Scientist: This site on dynein light chain pairs an exposed strand with a helix carrying acidic and polar side chains. How can one small binder satisfy both backbone hydrogen bonds and a charged surface?

The target is MSKPVEHKVVIKSVDMADEMQTDCIDVITSAVEKFSVEKDMAASIKREFDKKYQPTWHCIVGKRFGSYVTHETRHFIYMYIDEYAVLLFKSG

The starting binder, our first reference, is GVRVYAKDGTEFEAVARSRTRLVLASRRYGFVTLEFDDLDAPETEAMPVFRLPDGKRYLMSATARRNADGVLDVYLKIKRLRQ

Co-folded model of the target and the binder:
Amino acid sequence: MSKPVEHKVVIKSVDMADEMQTDCIDVITSAVEKFSVEKDMAASIKREFDKKYQPTWHCIVGKRFGSYVTHETRHFIYMYIDEYAVLLFKSG
Amino acid sequence: GVRVYAKDGTEFEAVARSRTRLVLASRRYGFVTLEFDDLDAPETEAMPVFRLPDGKRYLMSATARRNADGVLDVYLKIKRLRQ
């Protein structure tokens, strides 16, 4: 019997080291499971990354949004998890 | 046919296939269902997060490519998630 899929992830755009990408998916997955409000998911993700990878990270979580940002090289990910789009990047 | 190449060396066998779905079997991970947009496309990807009975969670990054002889080549990278 096949194991059920808990989440579906799609990387839409990324400029980030492989290990950091895995950390992103791990942290983001946990946030969408823990919180029901997108703002709380974004705050949790940003805070974890500021702590682990130094300030300053910015995170947006939503189902439909446009964005245009400047980011530090190797510190950007835009991905979907289930119904959510998540933008996470370092700037400043 | 289907050929599976896992980066961690785990041996997988494809046990069911449709246009959008591939079921793989292995001793280490059991049965895993991969859902793709379209396995008839030249290249397609799936990236499920799943949990094993031991409670551990895994991310499987899968790329499926059709080669010139009509065989489906599937490349897997599997990472254990800490949370």

Colleague: It begins by pairing a strand with the target's strand and laying its tail against the helix. All structures and binding effects here are predictions, not experimental findings.

Scientist: The first trial combines Val32→Asp, Met47→Tyr and Leu81→Trp. Val32 has no steady contact, Met47 pairs with target Val9 and rests against it and Ile11, and Leu81 touches target Asp26. Does the binder attach better?

Colleague: No, it is predicted to attach less well, with no reliable pose. The larger rings may crowd the interface, but no change can be blamed alone.

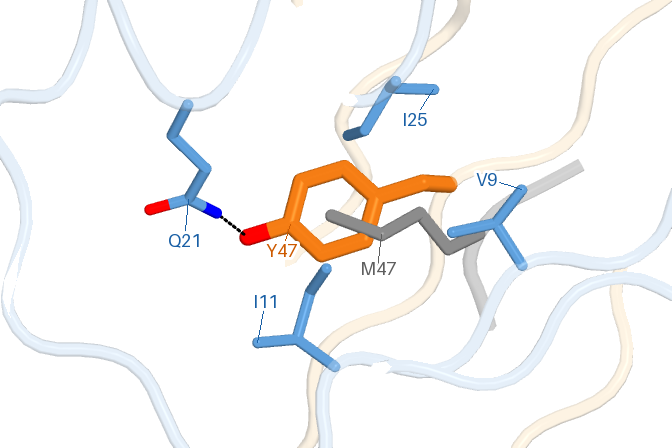
Met47→Tyr near target Val9 and Ile11, with the old side chain gray, the new one orange and target residues blue. Here and below, any dashes link polar atoms that lie close in one sampled model; the text follows the consensus of the predictions, so the two can differ.

Scientist: Strand residue Arg57 only grazes target Glu6, Thr29, Ser30 and Glu33. Does Arg57→Gln hold on more tightly?

Colleague: Seemingly not; its predicted grip loosens and its placement becomes uncertain. Positive charge may matter near those acids even without close contact.

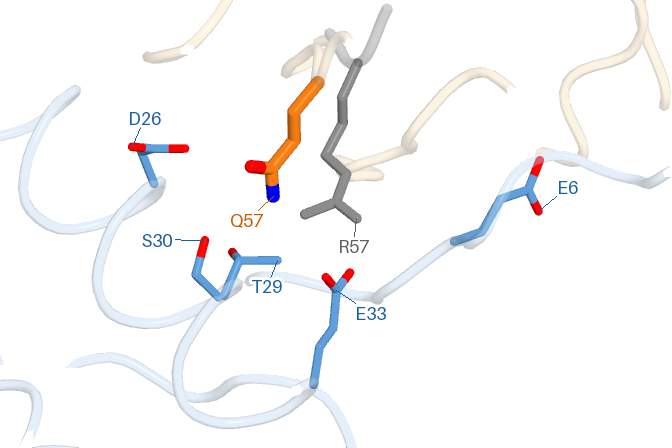
Arg57→Gln near target Glu6, Thr29, Ser30 and Glu33.

Scientist: Val49 pairs its backbone with target Glu6 and His7 and leans on His7. Should Val49→Arg keep, gain or lose binding?

Colleague: It is expected to lose binding, and no dependable pose emerges. Valine favors strands, and a long, charged replacement may fit poorly here.

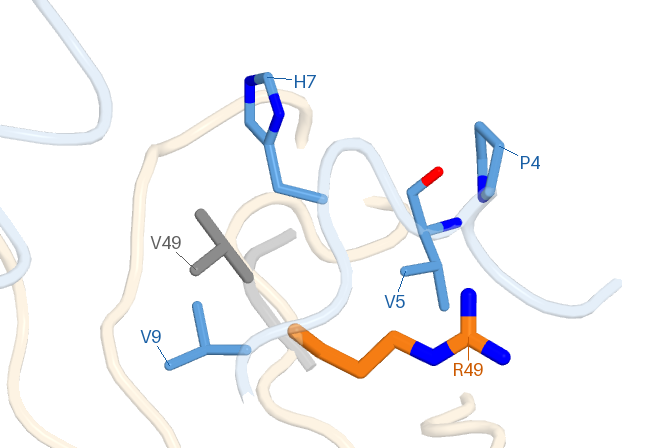
Val49→Arg, overlaid on the reference pose, near target His7 and Val9.

Scientist: What is the likely effect of Arg57→Glu, at that lightly touching position?

Colleague: A predicted loss in binding, without a settled pose. The new acid plausibly repels the target's glutamates.

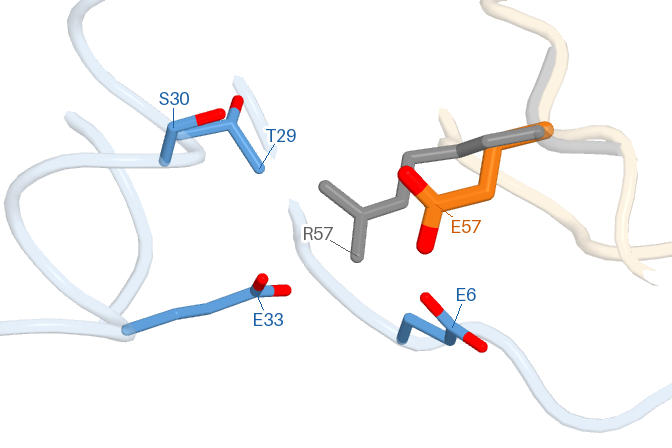
Arg57→Glu, overlaid on the reference pose, near target Glu6 and Glu33.

Scientist: Met47 and Val49 pair with the target's strand, while Lys79 touches target Thr22. How do Met47→Leu, Val49→Leu and Lys79→Met together alter the interaction?

Colleague: It is diminished in the prediction, and the pose is unresolved. Hydrophobic character alone seems insufficient, though the three effects are inseparable.

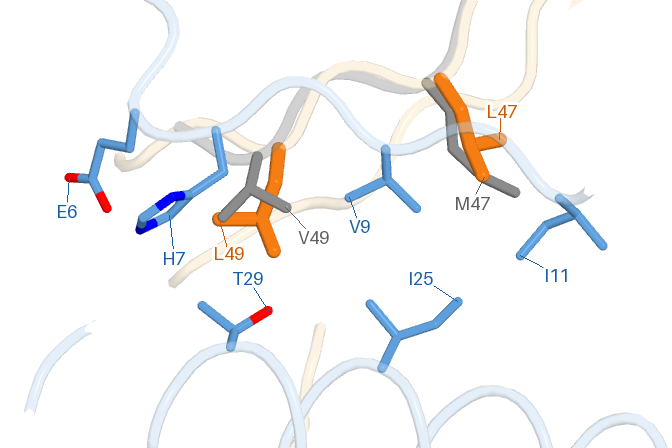
Val49→Leu and Met47→Leu near target His7, Val9 and Ile11.

Scientist: With Met47→Val alone, beside target Val9 and Ile11, is binding tightened or loosened?

Colleague: Loosened, by the look of the model, which cannot place the binder firmly. Valine may lack methionine's reach.

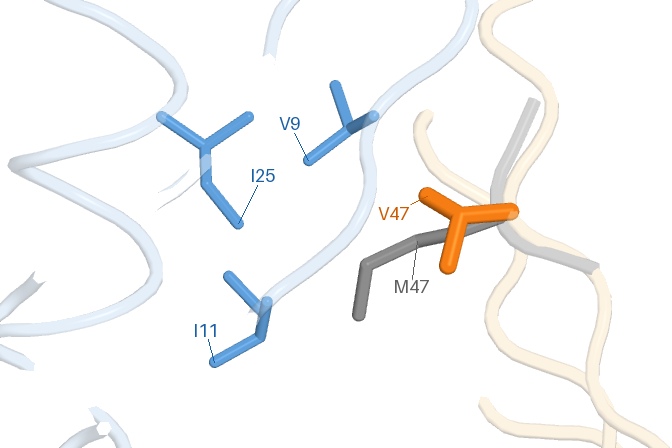
Met47→Val, overlaid on the reference pose, near target Val9 and Ile11.

Scientist: Does Met47→Lys, facing the same residues, attach better?

Colleague: No, predicted attachment is weaker, again without a trustworthy pose. Lysine has the length but brings charge to a hydrophobic patch, so this position probably needs both reach and nonpolar character.

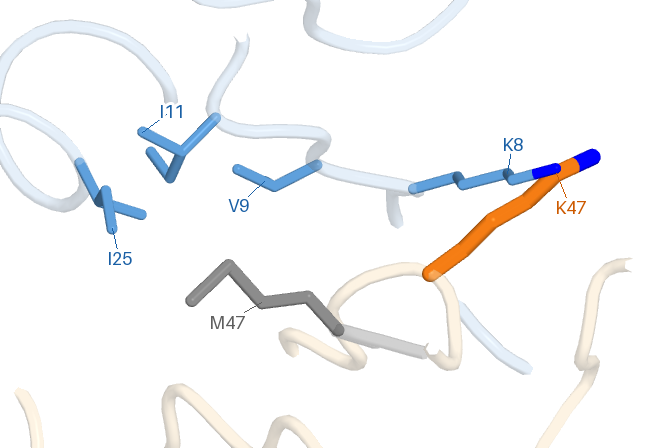
Met47→Lys, overlaid on the reference pose, near target Val9 and Ile11.

Scientist: In the tail, Leu81 lies against target Asp26. Does Leu81→Gln hold more tightly?

Colleague: Seemingly not; its computed grip loosens greatly, leaving no clear pose. Leucine may provide nonpolar cover for the helix that glutamine cannot.

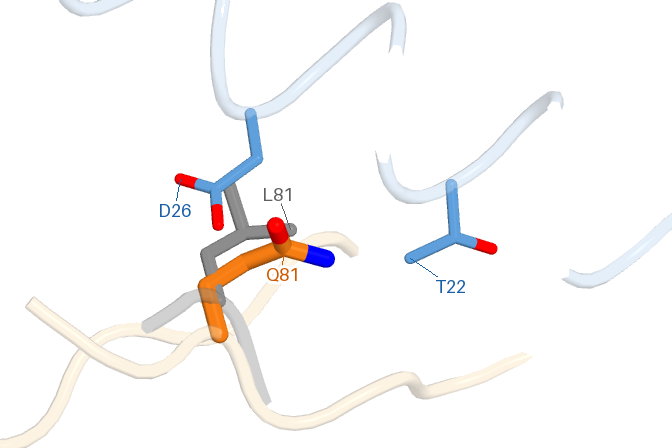
Leu81→Gln, overlaid on the reference pose, near target Thr22 and Asp26.

Scientist: Leu52, on the pairing strand, touches target Lys3. Should Leu52→Gly keep, gain or lose binding?

Colleague: It is expected to gain binding, and becomes the reference. Glycine makes no steady contact, so the contacts do not explain the gain.

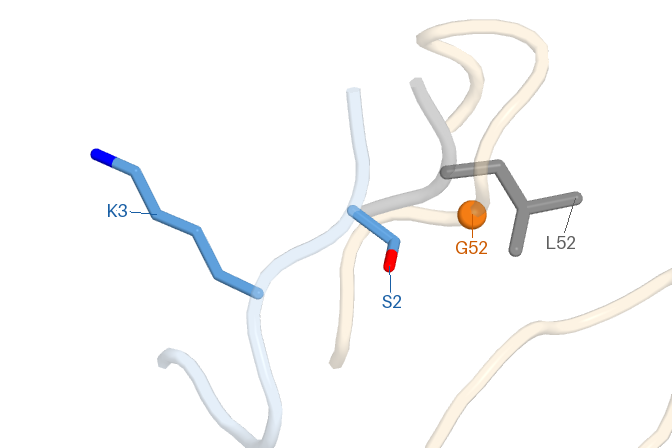
Leu52→Gly near target Ser2 and Lys3.

Scientist: Binder Lys7 and Ala14 have no steady contacts, while terminal Gln83 touches target Asp26 and hydrogen-bonds to it through its backbone. What is the likely effect of Lys7→Asp, Ala14→Gly and Gln83→Asn together?

Colleague: A predicted gain, and all three carry forward. Asn83 keeps the hydrogen bond, and the other two still make no steady contact. The pose shifts: binder Thr33 and Phe50 engage target Glu6 as Val49 and Arg51 release it, and Arg57 meets target Thr29. The new seating may help, but no single change earns the credit.

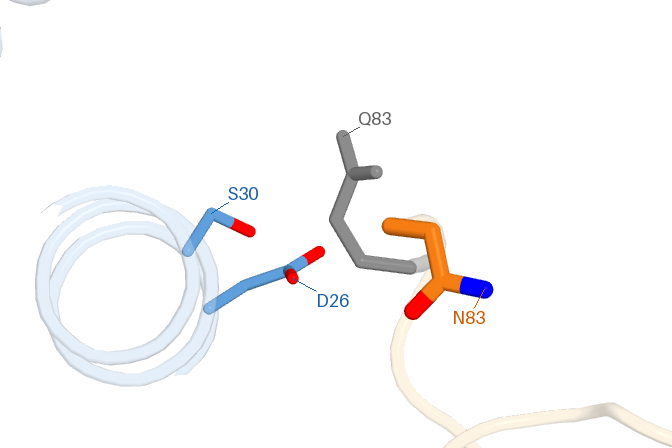
Gln83→Asn near target Asp26 and Ser30.

Scientist: Strand residue Phe50 now rests on target Glu6. How does Phe50→Met alter the interaction?

Colleague: It is sharply diminished in the model. Methionine touches target Val5 instead, binder Phe31 engages the target's N-terminus, and the new Thr33 and Arg57 contacts disappear. The ring may help maintain the binder's seating.

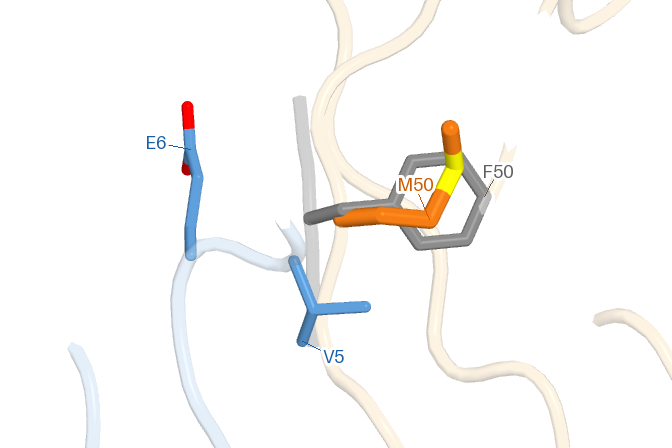
Phe50→Met near target Val5 and Glu6.

Scientist: Val32, on another binder strand, just brushes target Glu6. With Val32→Gly, is binding tightened or loosened?

Colleague: Loosened, the prediction suggests. Glycine has no steady contact, and the pose shifts, restoring Val49's original contacts but losing those recently gained by Thr33, Phe50 and Arg57. Glycine may leave the strand too flexible.

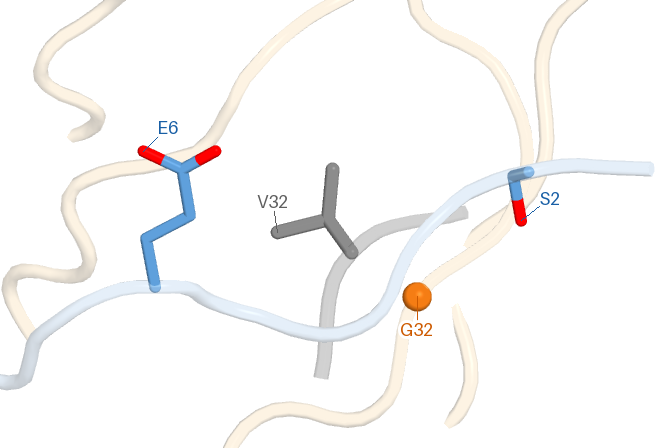
Val32→Gly near target Ser2 and Glu6.

Scientist: Arg51, on the pairing strand, grazes target Val5 and Glu33. Does Arg51→Lys attach better?

Colleague: No, it is predicted to attach less well. Lysine brushes only Val5, so arginine's longer reach toward Glu33 may matter.

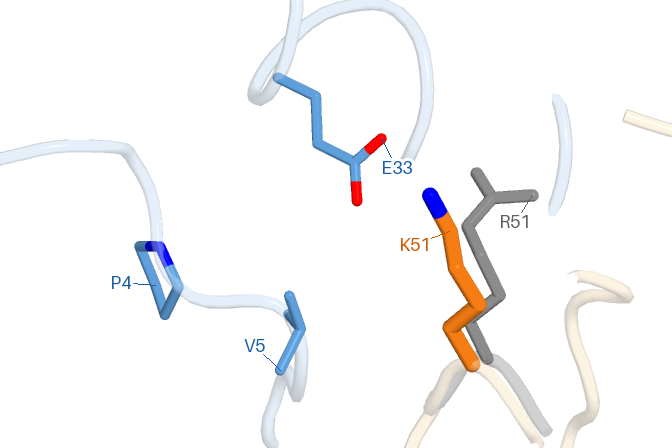
Arg51→Lys near target Val5 and Glu33.

Scientist: Does Phe50→Arg, replacing the ring against target Glu6, hold more tightly?

Colleague: Seemingly not; the modelled grip is far looser, with no reliable pose. Despite the nearby acid, charge apparently cannot replace the ring.

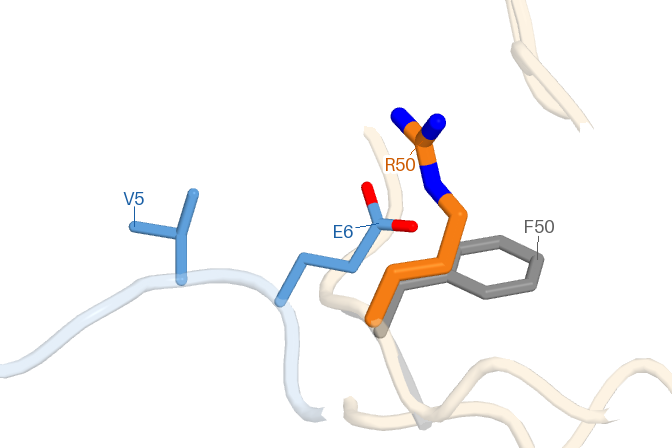
Phe50→Arg near target Val5 and Glu6.

Scientist: Pro48 sits in the pairing strand, against target Glu6. Should Pro48→Val keep, gain or lose binding?

Colleague: It is expected to gain a great deal, and becomes the reference. Valine still touches Glu6. Arg57 trades its salt bridge with target Glu33 and its packing on Thr29 for hydrogen bonds to Thr29 and the Asp26 backbone. Valine probably makes a more regular strand than proline. Phe50 leaves Glu6, hinting that the ring's value lies beyond that contact.

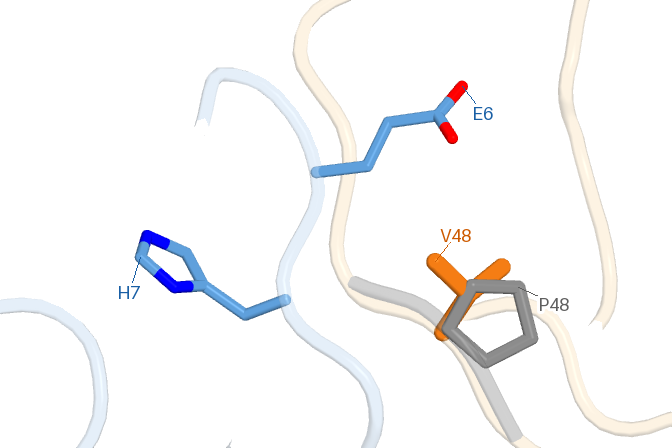
Pro48→Val near target Glu6 and His7.

Scientist: What is the likely effect of Val32→Ala, where valine still skims target Glu6?

Colleague: No real change is predicted, so the reference stays. Alanine also skims Glu6, and binder Thr33 and Phe50 gain contacts there while Arg57 loses its bond to the target's Asp26 backbone. Unlike glycine, alanine may keep the strand firm enough.

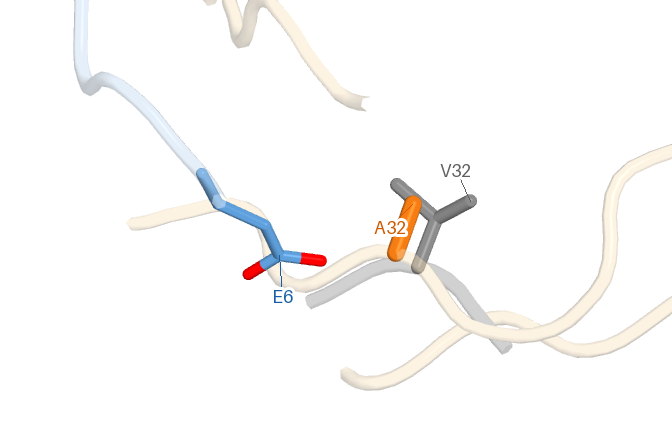
Val32→Ala near target Glu6.

Scientist: Arg57 now forms a salt bridge with target Asp26 and hydrogen-bonds to its backbone, Thr29 and Ser30. How does Arg57→Asn alter the interaction?

Colleague: The computed interaction is diminished, although Arg51 gains a backbone bond with target Val5. Asparagine merely grazes target Glu33, presumably lacking the length and charge to sustain that network.

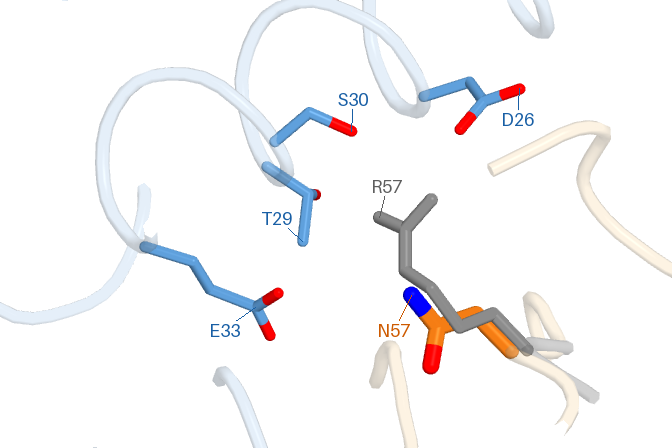
Arg57→Asn near target Asp26, Thr29, Ser30 and Glu33.

Scientist: Strand residue Phe31 makes only glancing contact with target Glu6. With Phe31→Lys, is binding tightened or loosened?

Colleague: Seemingly neither, in the prediction, so the reference stands. Lysine's contact is equally faint, suggesting a peripheral position.

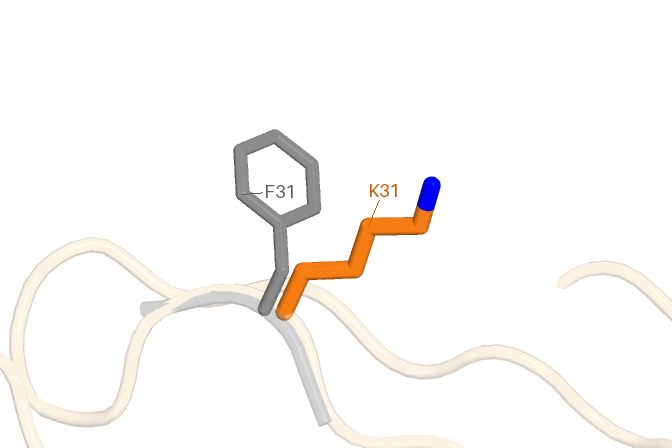
Phe31→Lys, with no target residue close enough to be drawn.

Scientist: Val49 pairs with target His7 and touches Thr29, Leu81 rests on target Asp26, and Arg82's backbone bonds to Asp26. Do Val49→Pro, Leu81→Phe and Arg82→Lys together improve attachment?

Colleague: No, predicted attachment is far weaker. Pro49 touches target His7, Val9 and Thr29 but loses the backbone pairing. Phe81 spreads over target Thr22, Ile25 and Asp26, and Lys82 forms a salt bridge with target Glu19 but approaches the like charge of target Lys52. Arg51 loses its salt bridge with target Glu33, and Arg57 loses hydrogen bonds. Proline, lacking a backbone NH, is a plausible cause but is not isolated.

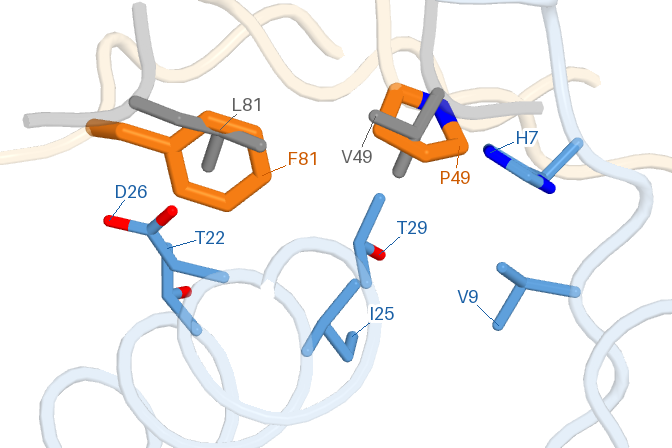
Val49→Pro and Leu81→Phe near target His7, Val9, Thr22, Ile25, Asp26 and Thr29.

Scientist: Which design comes out best overall?

Colleague: The one carrying Lys7→Asp, Ala14→Gly, Pro48→Val, Leu52→Gly and Gln83→Asn. It has a confidently modelled interface and is predicted to bind far better than the start.

Its sequence is GVRVYADDGTEFEGVARSRTRLVLASRRYGFVTLEFDDLDAPETEAMVVFRGPDGKRYLMSATARRNADGVLDVYLKIKRLRN

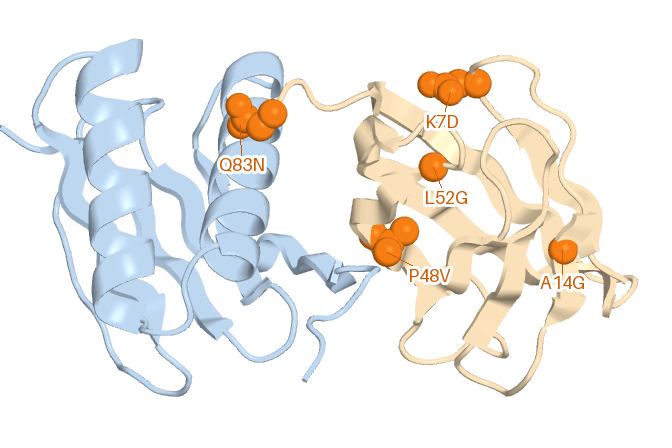
The final complex, with the target pale blue, the binder pale orange and side chains that differ from the start as orange spheres.

Scientist: So what does this target want from a binder?

Colleague: The predictions favor a regular strand, with flexible, nonpolar Met47 and compact Val49 pairing with target Val9 and His7, and valine rather than proline at 48. Against the target's helix they favor long, positive side chains: Arg51 for Glu33, and Arg57 for Asp26, Thr29 and Ser30. Nonpolar Leu59 and Leu81 cover target Ile25 and Asp26, while Arg82 and Asn83 hydrogen-bond to Asp26. Binder Phe50 is best left aromatic, position 52 does well with glycine, and positions 31 and 32 allow some latitude. The predictions argue against charge at 47, 49 or 50, glutamine at 81, glycine at 32, and replacing the arginine at 51 or 57.